# A minibinder's interface with THEM4

The target is the acyl-coenzyme A thioesterase THEM4 from Rubrivirga.

Target sequence: MDLAPEPGWTPLTPFWEALGTRSFVSSDADGDRLRVRYFSDEDGGTWARAVFGPGAEGPPGHVHGGALAALLDEAMGMAALSTGRVCVAGRIEVDFRSMVRLGEVVTVELALGEATPKKVPVTATLRRPGGATACEATGLFVDIGTDRLGRAAEAAGL

Starting binder: GKFRVIVIILFKEPDGKPNAEILNVDEKSKEDAMRKAQKEMEEAVEEMRKEGKEIKKTAKILFPVR

Backbone model:
């Protein structure tokens, strides 16, 4: 309830939920580290809404920079998936502009760059309540191919 | 806008090697995308079984897309 979509947003099922597996980032059963929901807007853009709890503390009362980076990595991967490819991050780069308080609901806007056959560039902007940008990220996501996907899934017990 | 369904099929080759198949289905409506994705998945699974492949898991993921 408290990570409500904007009007016109459609909730997305995360890749790992669809496969019945877990994400280090978003599969937090107790919810004390991170709760996140992913959405698509009417134009096909990808969005996330998230709130970090005490388990994600870095600076006192604020979200650890690594936790912010983990959310951005996962969210950019969700955006890359919308191109019909299963990807892993080849590189991510995060610029931290301001701190985020524990308990603040943040919004992440994702944008796809110009893709090549195997690579999908993605950018992410994380905004605090009120619209101020706290973090920006870029990532280059690499299509892993079907036989690597099969091997990874077997390693995960599928 | 339109809708994309990504179908993932996890399977083992006849020699036991793990592998996967990915199908992408785009349609103008959510209902048509899901219906076509289900049909294409079922056809692929049937062909894989005829080839001696062992289906381990299937999943469908819906995206509204541009």
């Amino acid at each position: 309830m408290d990570l409500a979509p904007e009007p016109g947003w459609t909730p997305l099922t995360p890749f790992w939920e669809a496969l019945g597996t877990r994400s280090f980032v978003s599969s937090d059963a107790d919810g004390d580290r991170l709760r996140v929901r992913y959405f698509s807007d009417e134009d096909g853009g990808t969005w996330a809404r998230a709130v970090f709890g005490p388990g994600a503390e870095g600076p006192p009362g604020h979200v650890h920079g690594g936790a912010l980076a983990a959310l951005l990595d996962e969210a950019m991967g969700m955006a890359a998936l919308s191109t019909g490819r299963v990807c892993v991050a080849g590189r991510i780069e995060v610029d931290f502009r301001s701190m985020v308080r524990l308990g603040e609901v943040v919004t992440v806007e994702l944008a796809l760059g110009e893709a090549t056959p195997k690579k999908v560039p993605v950018t992410a902007t994380l905004r605090r309540p009120g619209g101020a940008t706290a973090c920006e990220a870029t990532g280059l996501f690499v299509d892993i191919g079907t036989d690597r996907l099969g091997r990874a899934a077997e390693a995960a017990g599928l | 806008g339109k809708f994309r369904v990504i179908v993932i099929i996890l399977f083992k080759e006849p020699d036991g090697k793990p592998n996967a198949e990915i199908l992408n289905v785009d349609e103008k409506s959510k209902e048509d995308a899901m219906r076509k994705a289900q049909k294409e998945m079922e056809e692929a699974v049937e062909e894989m079984r005829k080839e001696g492949k062992e289906i381990k898991k299937t999943a469908k993921i819906l995206f509204p897309v541009r």

All structures and outcomes here are computed predictions, not measurements.

## Binder strands 1 and 2

Is the R4→F, N24→L variant worth pursuing for binding?

No, it is predicted to bind worse than the starting design, which remains the parent. Binder R4 hydrogen-bonds to the backbone of target S82 and T83, and binder N24 to that of target G84. The hydrophobic replacements still touch this patch but cannot donate those bonds, which probably explains the loss.

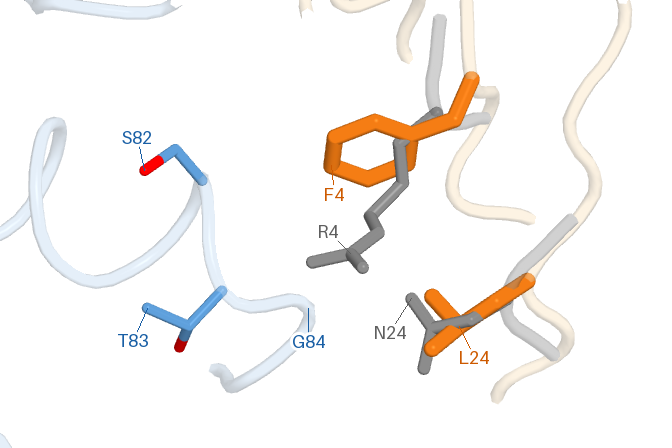
R4→F and N24→L beside target S82, T83 and G84, with old side chains gray, new ones orange and target residues blue. Dashes in these pictures mark polar contacts in a single prediction; the text follows the consensus of the predictions, so the two can differ.

Does the P18→E, A20→L variant gain or lose affinity?

It loses a great deal of predicted affinity. In the parent, P18 rests against target G150, R151 and E154, while A20 pairs backbone to backbone with target T146. The variant cannot be placed reliably, so crowding by leucine and repulsion between glutamate and target E154 are only possibilities.

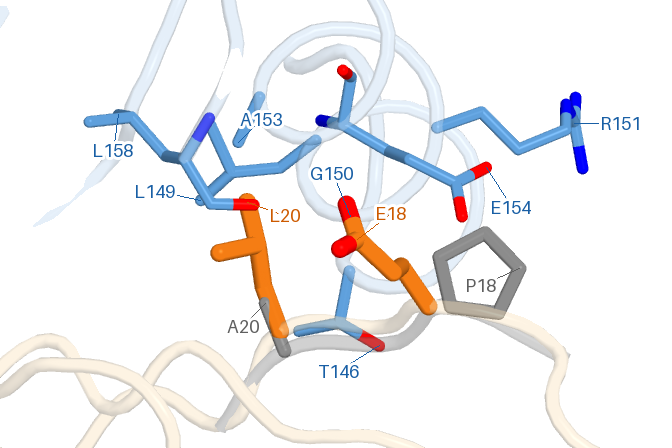
P18→E and A20→L, laid onto the parent's pose, near target T146, L149 and E154.

Where does the I6→Y, P18→N variant stand relative to the parent?

Far behind in predicted binding. Binder I6 lies against target L81 and G84, where tyrosine may be too bulky, and asparagine lacks the rigid ring of binder P18. Again, no dependable pose emerges to test either idea.

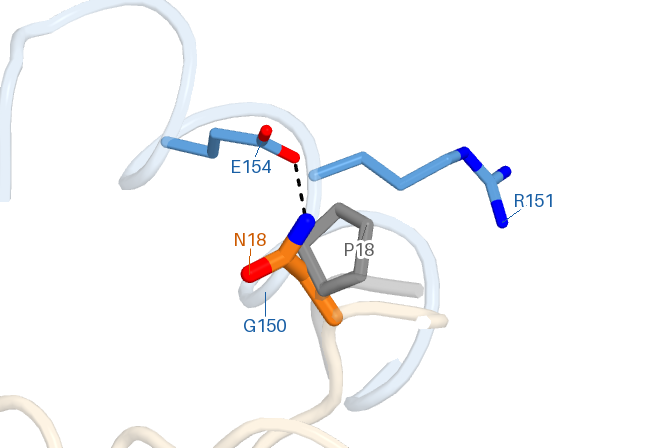
P18→N near target G150, R151 and E154.

Do G1→S and I6→M favor binding or disfavor it?

They favor it in the prediction, and this variant becomes the parent. Binder M6 keeps the contacts with target L81 and G84 and adds R85, perhaps because its flexible, unbranched chain follows the surface. Position 1 makes no consistent contact before or after, though the round isolates neither mutation.

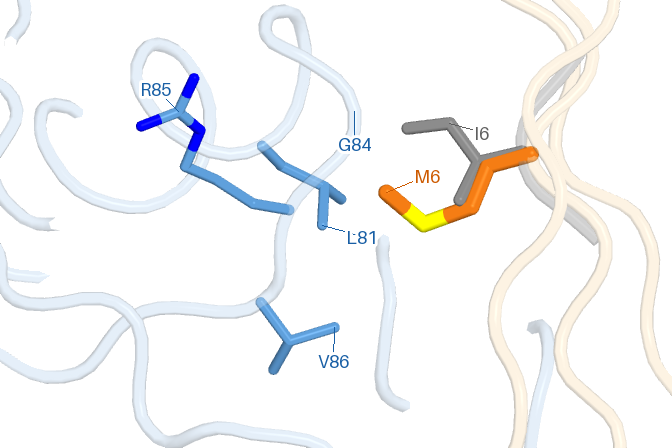
I6→M among target L81, G84, R85 and V86.

With K12→H and A20→T, does the binder hold on any differently?

Yes, its modelled hold weakens. The salt bridge from binder K12 to target E154 becomes a hydrogen bond, probably giving up charge attraction. Binder T20 keeps the backbone pairing and adds a bond to target T146, but binder I22 loses target L149, suggesting that the branched side chain disturbs nearby packing.

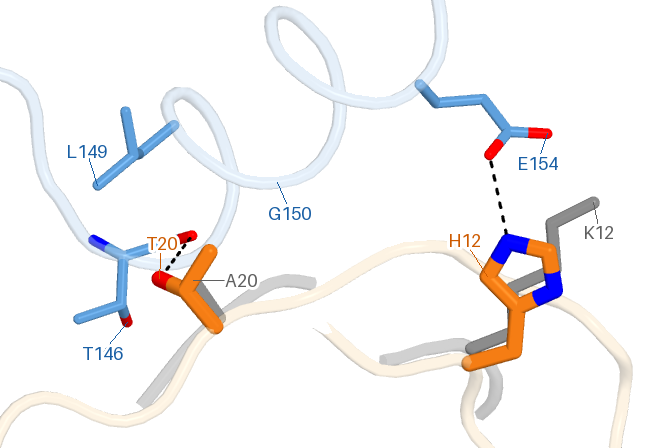
K12→H and A20→T near target T146, L149 and E154.

## Binder strand 3 and its neighbors

Is K56→L with I61→R worth pursuing?

No, predicted binding is far worse. Binder I61 sits against the hydrophobic target residues F15 and A18. Arginine leaves both for target T13, hydrogen-bonding to its backbone, and binder P64 loses its bond to target S40. Position 56 only grazes target L158 either way, so the charge at 61 is the likelier cause.

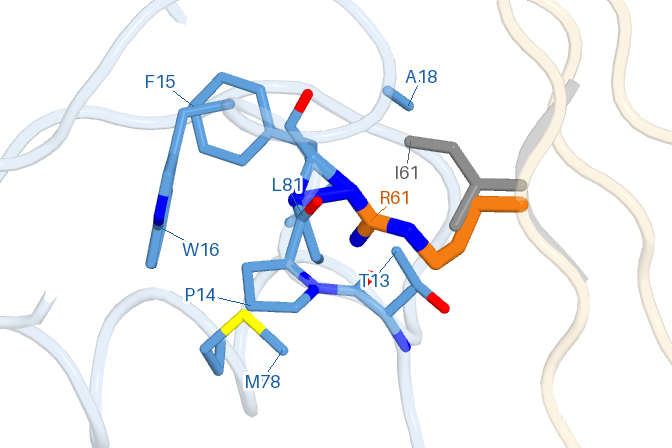
I61→R near target T13, F15 and A18.

Is affinity gained or lost with A20→G and K57→L?

Predicted affinity is lost. Binder G20 still pairs with the backbone of target T146, but lacks the methyl group that nestled against target T146 and L149. On strand 3, L57 keeps target L19 and adds L158. That gain apparently cannot offset the lost packing and glycine's flexibility.

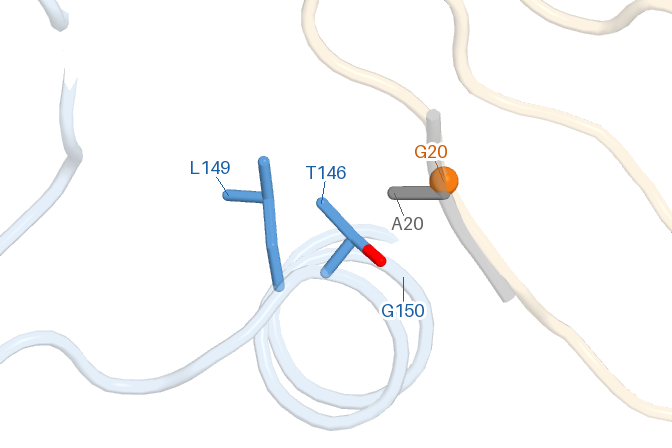
A20→G beside target T146, L149 and G150.

Where do P64→R, V65→I and R66→P leave the binder relative to the parent?

Far ahead in predicted binding, making this the new parent. Binder R64 keeps the backbone hydrogen bond to target S40 and lies against E42, whose negative charge may suit it. Binder P66 settles against target G44, while I65 stays peripheral. At the binder's other end, S1 now bonds to the backbone of target E42 and touches D43. Both ends engaging this acidic loop may explain the gain, though no single mutation can be credited.

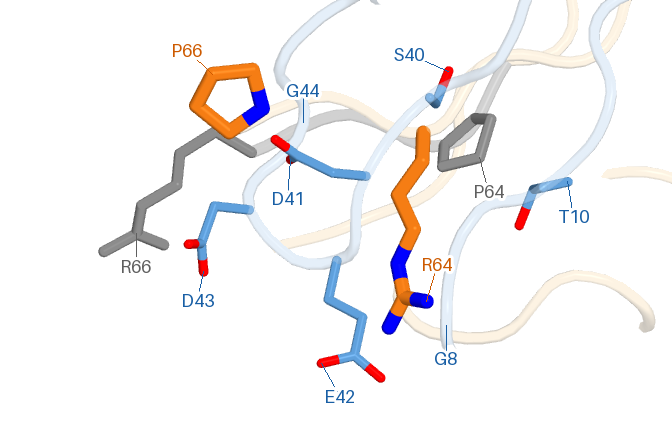
P64→R and R66→P along target S40, E42, D43 and G44.

Does the pair F3→W and I61→L favor binding or disfavor it?

It favors modelled binding, and both mutations join the parent. Binder F3 had no stable contact, whereas the larger W3 reaches target T10. Binder L61 retains target F15 and A18 and adds T13 and L81. Leucine branches farther from the backbone than isoleucine and may fit this patch better, though either mutation could carry the gain.

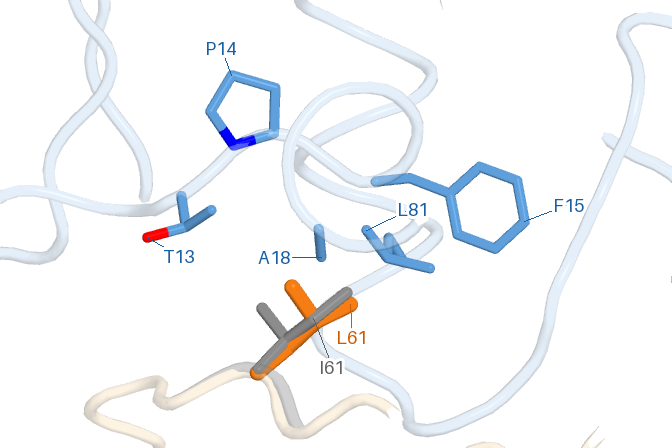
I61→L among target T13, F15, A18 and L81.

## Around target L81 and S82

If we swap in M6→L and F63→A, does the grip change?

Yes, it is predicted to loosen. Binder L6 keeps target G84 but loses L81 and R85. The ring of binder F63 spans target L12, L81 and S82, while alanine hardly reaches the surface. Both mutations remove packing around target L81, the likely source of the loss.

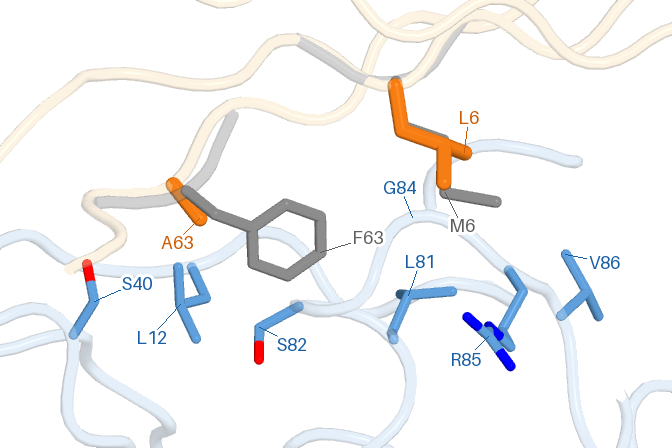
M6→L and F63→A near target L12, L81, S82 and G84.

Is the M6→F, I65→S variant worth taking further?

No, it is predicted to bind far worse. Binder F6 keeps methionine's partners and even adds target V86, so its contacts do not explain the drop. However, binder S1 loses target D43 and binder P66 loses target G44. Perhaps I65 supports the chain ends despite little direct contact, or the rigid ring shifts the binder.

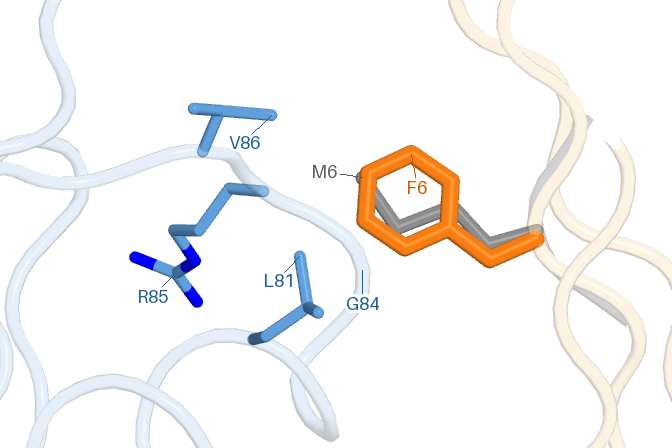
M6→F among target L81, G84, R85 and V86.

Do R4→H and F63→Y raise or lower affinity?

They lower predicted affinity sharply. The shorter H4 loses the backbone bonds to target S82 and T83. Binder Y63 keeps target L12 and L81 but not S82. Hydrophobic packing also seems to suffer nearby, as binder I8 leaves target F15 and binder L61 leaves target L81.

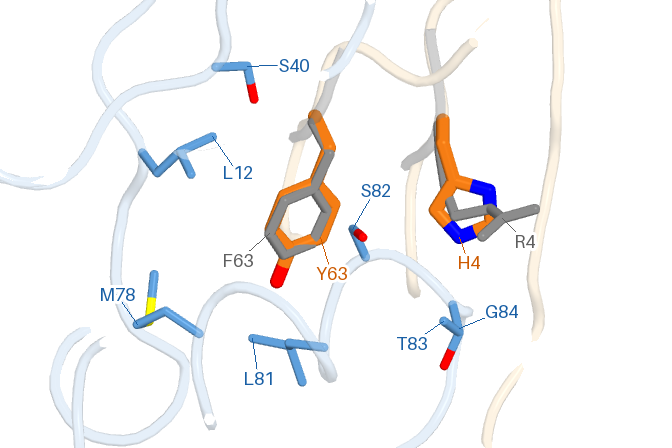
R4→H and F63→Y near target L12, L81, S82 and T83.

Where does a variant with S1→F, K12→I and F63→Y stand?

Far behind the parent in computed binding. Binder F1 loses serine's bond to the backbone of target E42, and I12 cannot form the salt bridge with target E154. Binder Y63 retains phenylalanine's partners, yet binder L61 again loses target L81. The hydroxyl may disturb that packing, but its effect cannot be separated from the lost polar contacts.

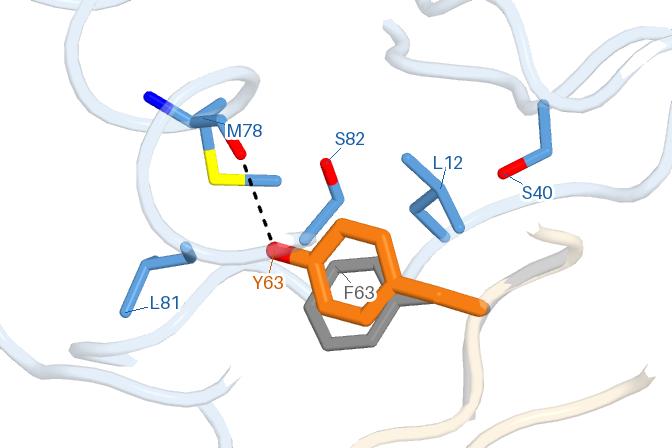
F63→Y among target L12, M78, L81 and S82.

## Target L12 to A18 and the adjoining surface

Do L61→Q and R64→Q help binding or hinder it?

They are predicted to hinder it. Binder Q61, like arginine earlier, bonds to the backbone of target T13 and abandons F15 and A18. Binder Q64 adds hydrogen bonds to target G8 and T10, but binder S1 lets go of the acidic loop. The new polar bonds seem not to repay these losses.

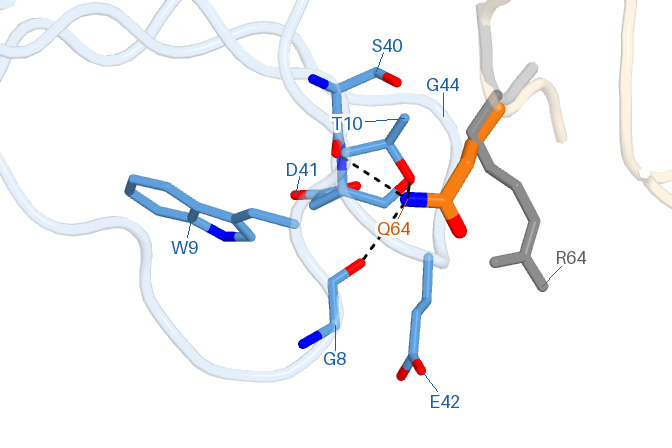
R64→Q near target G8, T10, S40 and E42.

With P18→G and F63→Q, does the binder hold the target differently?

Yes, its predicted hold is weaker. Binder G18 trades proline's packing for a backbone bond to target E154, and the binder's K12 salt bridge disappears. Binder Q63 keeps only target S82, plausibly because an amide is a poor partner for target L12 and L81.

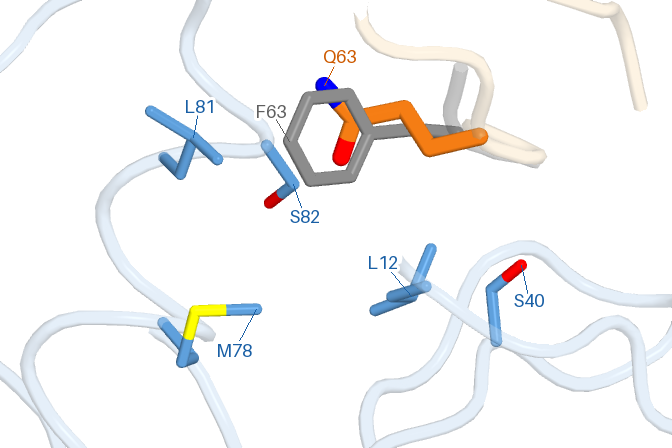
F63→Q near target L12, L81 and S82.

Is the combination of R4→Y, L62→I and F63→L worth pursuing?

No, modelled binding is far worse. Binder Y4 touches target G84 but forfeits arginine's backbone bonds. Binder L63 loses target S82, while position 62 only brushes target L12 either way. Every replacement of R4 so far loses those bonds and fares worse, which suggests they matter, though none comes alone.

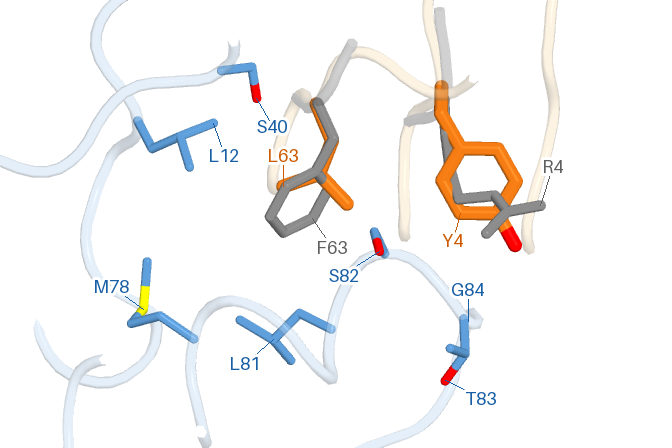
R4→Y and F63→L near target L81, S82, T83 and G84.

Does the A59→Q, L61→I variant gain or lose affinity?

It loses predicted affinity. Binder Q59 stays against target A18 and adds a bond to its backbone, but returning to I61 gives up target T13 and L81. This mirrors the earlier gain with leucine, suggesting that shape matters here as well as hydrophobicity.

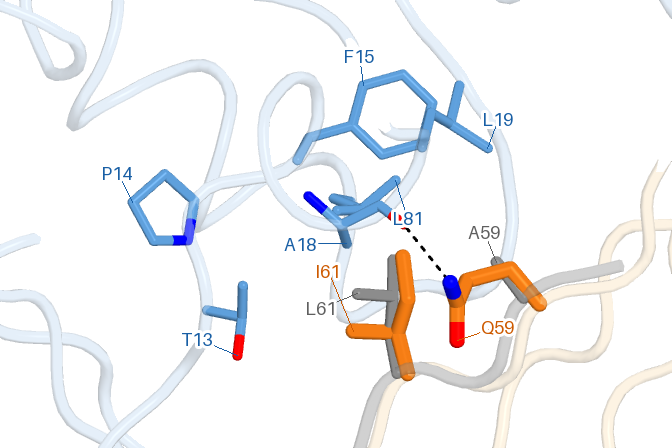
A59→Q and L61→I near target T13, F15, A18 and L81.

## What THEM4 wants from a binder

The best design carries G1→S, F3→W, I6→M, I61→L, P64→R, V65→I and R66→P. It is predicted to bind far better than the start, with a confidently modelled interface.

Final binder: SKWRVMVIILFKEPDGKPNAEILNVDEKSKEDAMRKAQKEMEEAVEEMRKEGKEIKKTAKLLFRIP

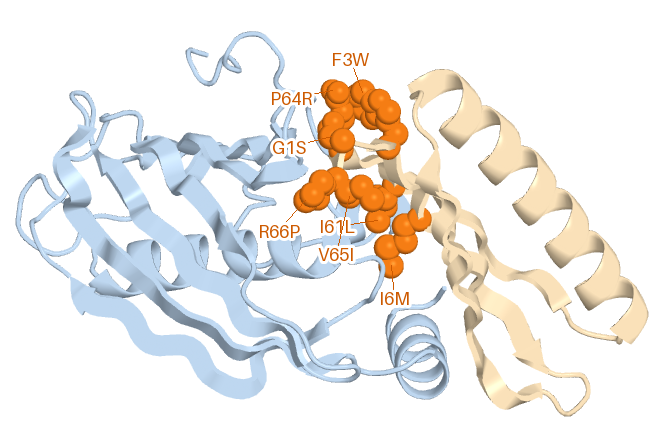
The final complex, with the target pale blue, the binder pale orange and side chains that differ from the start as orange spheres.

Because mutations always come in groups, preferences at single positions are inferences. The predictions favor a hydrophobic center of binder M6, L61 and F63 around target L81, with L61 also covering target F15 and A18. They favor binder R4 bonding to the backbone of target S82 and T83, binder K12 pairing with target E154, and the compact P18 and A20 along target T146 to E154. Near the binder's ends, they favor W3 against target T10, and S1 with R64, I65 and P66 beside the acidic loop.

They disfavor aromatic rings at binder positions 4 and 6, polar or charged side chains at 61, smaller or more polar ones at 63, and replacing K12, P18 or A20. Extra hydrogen bonds do not appear to help when they cost established packing.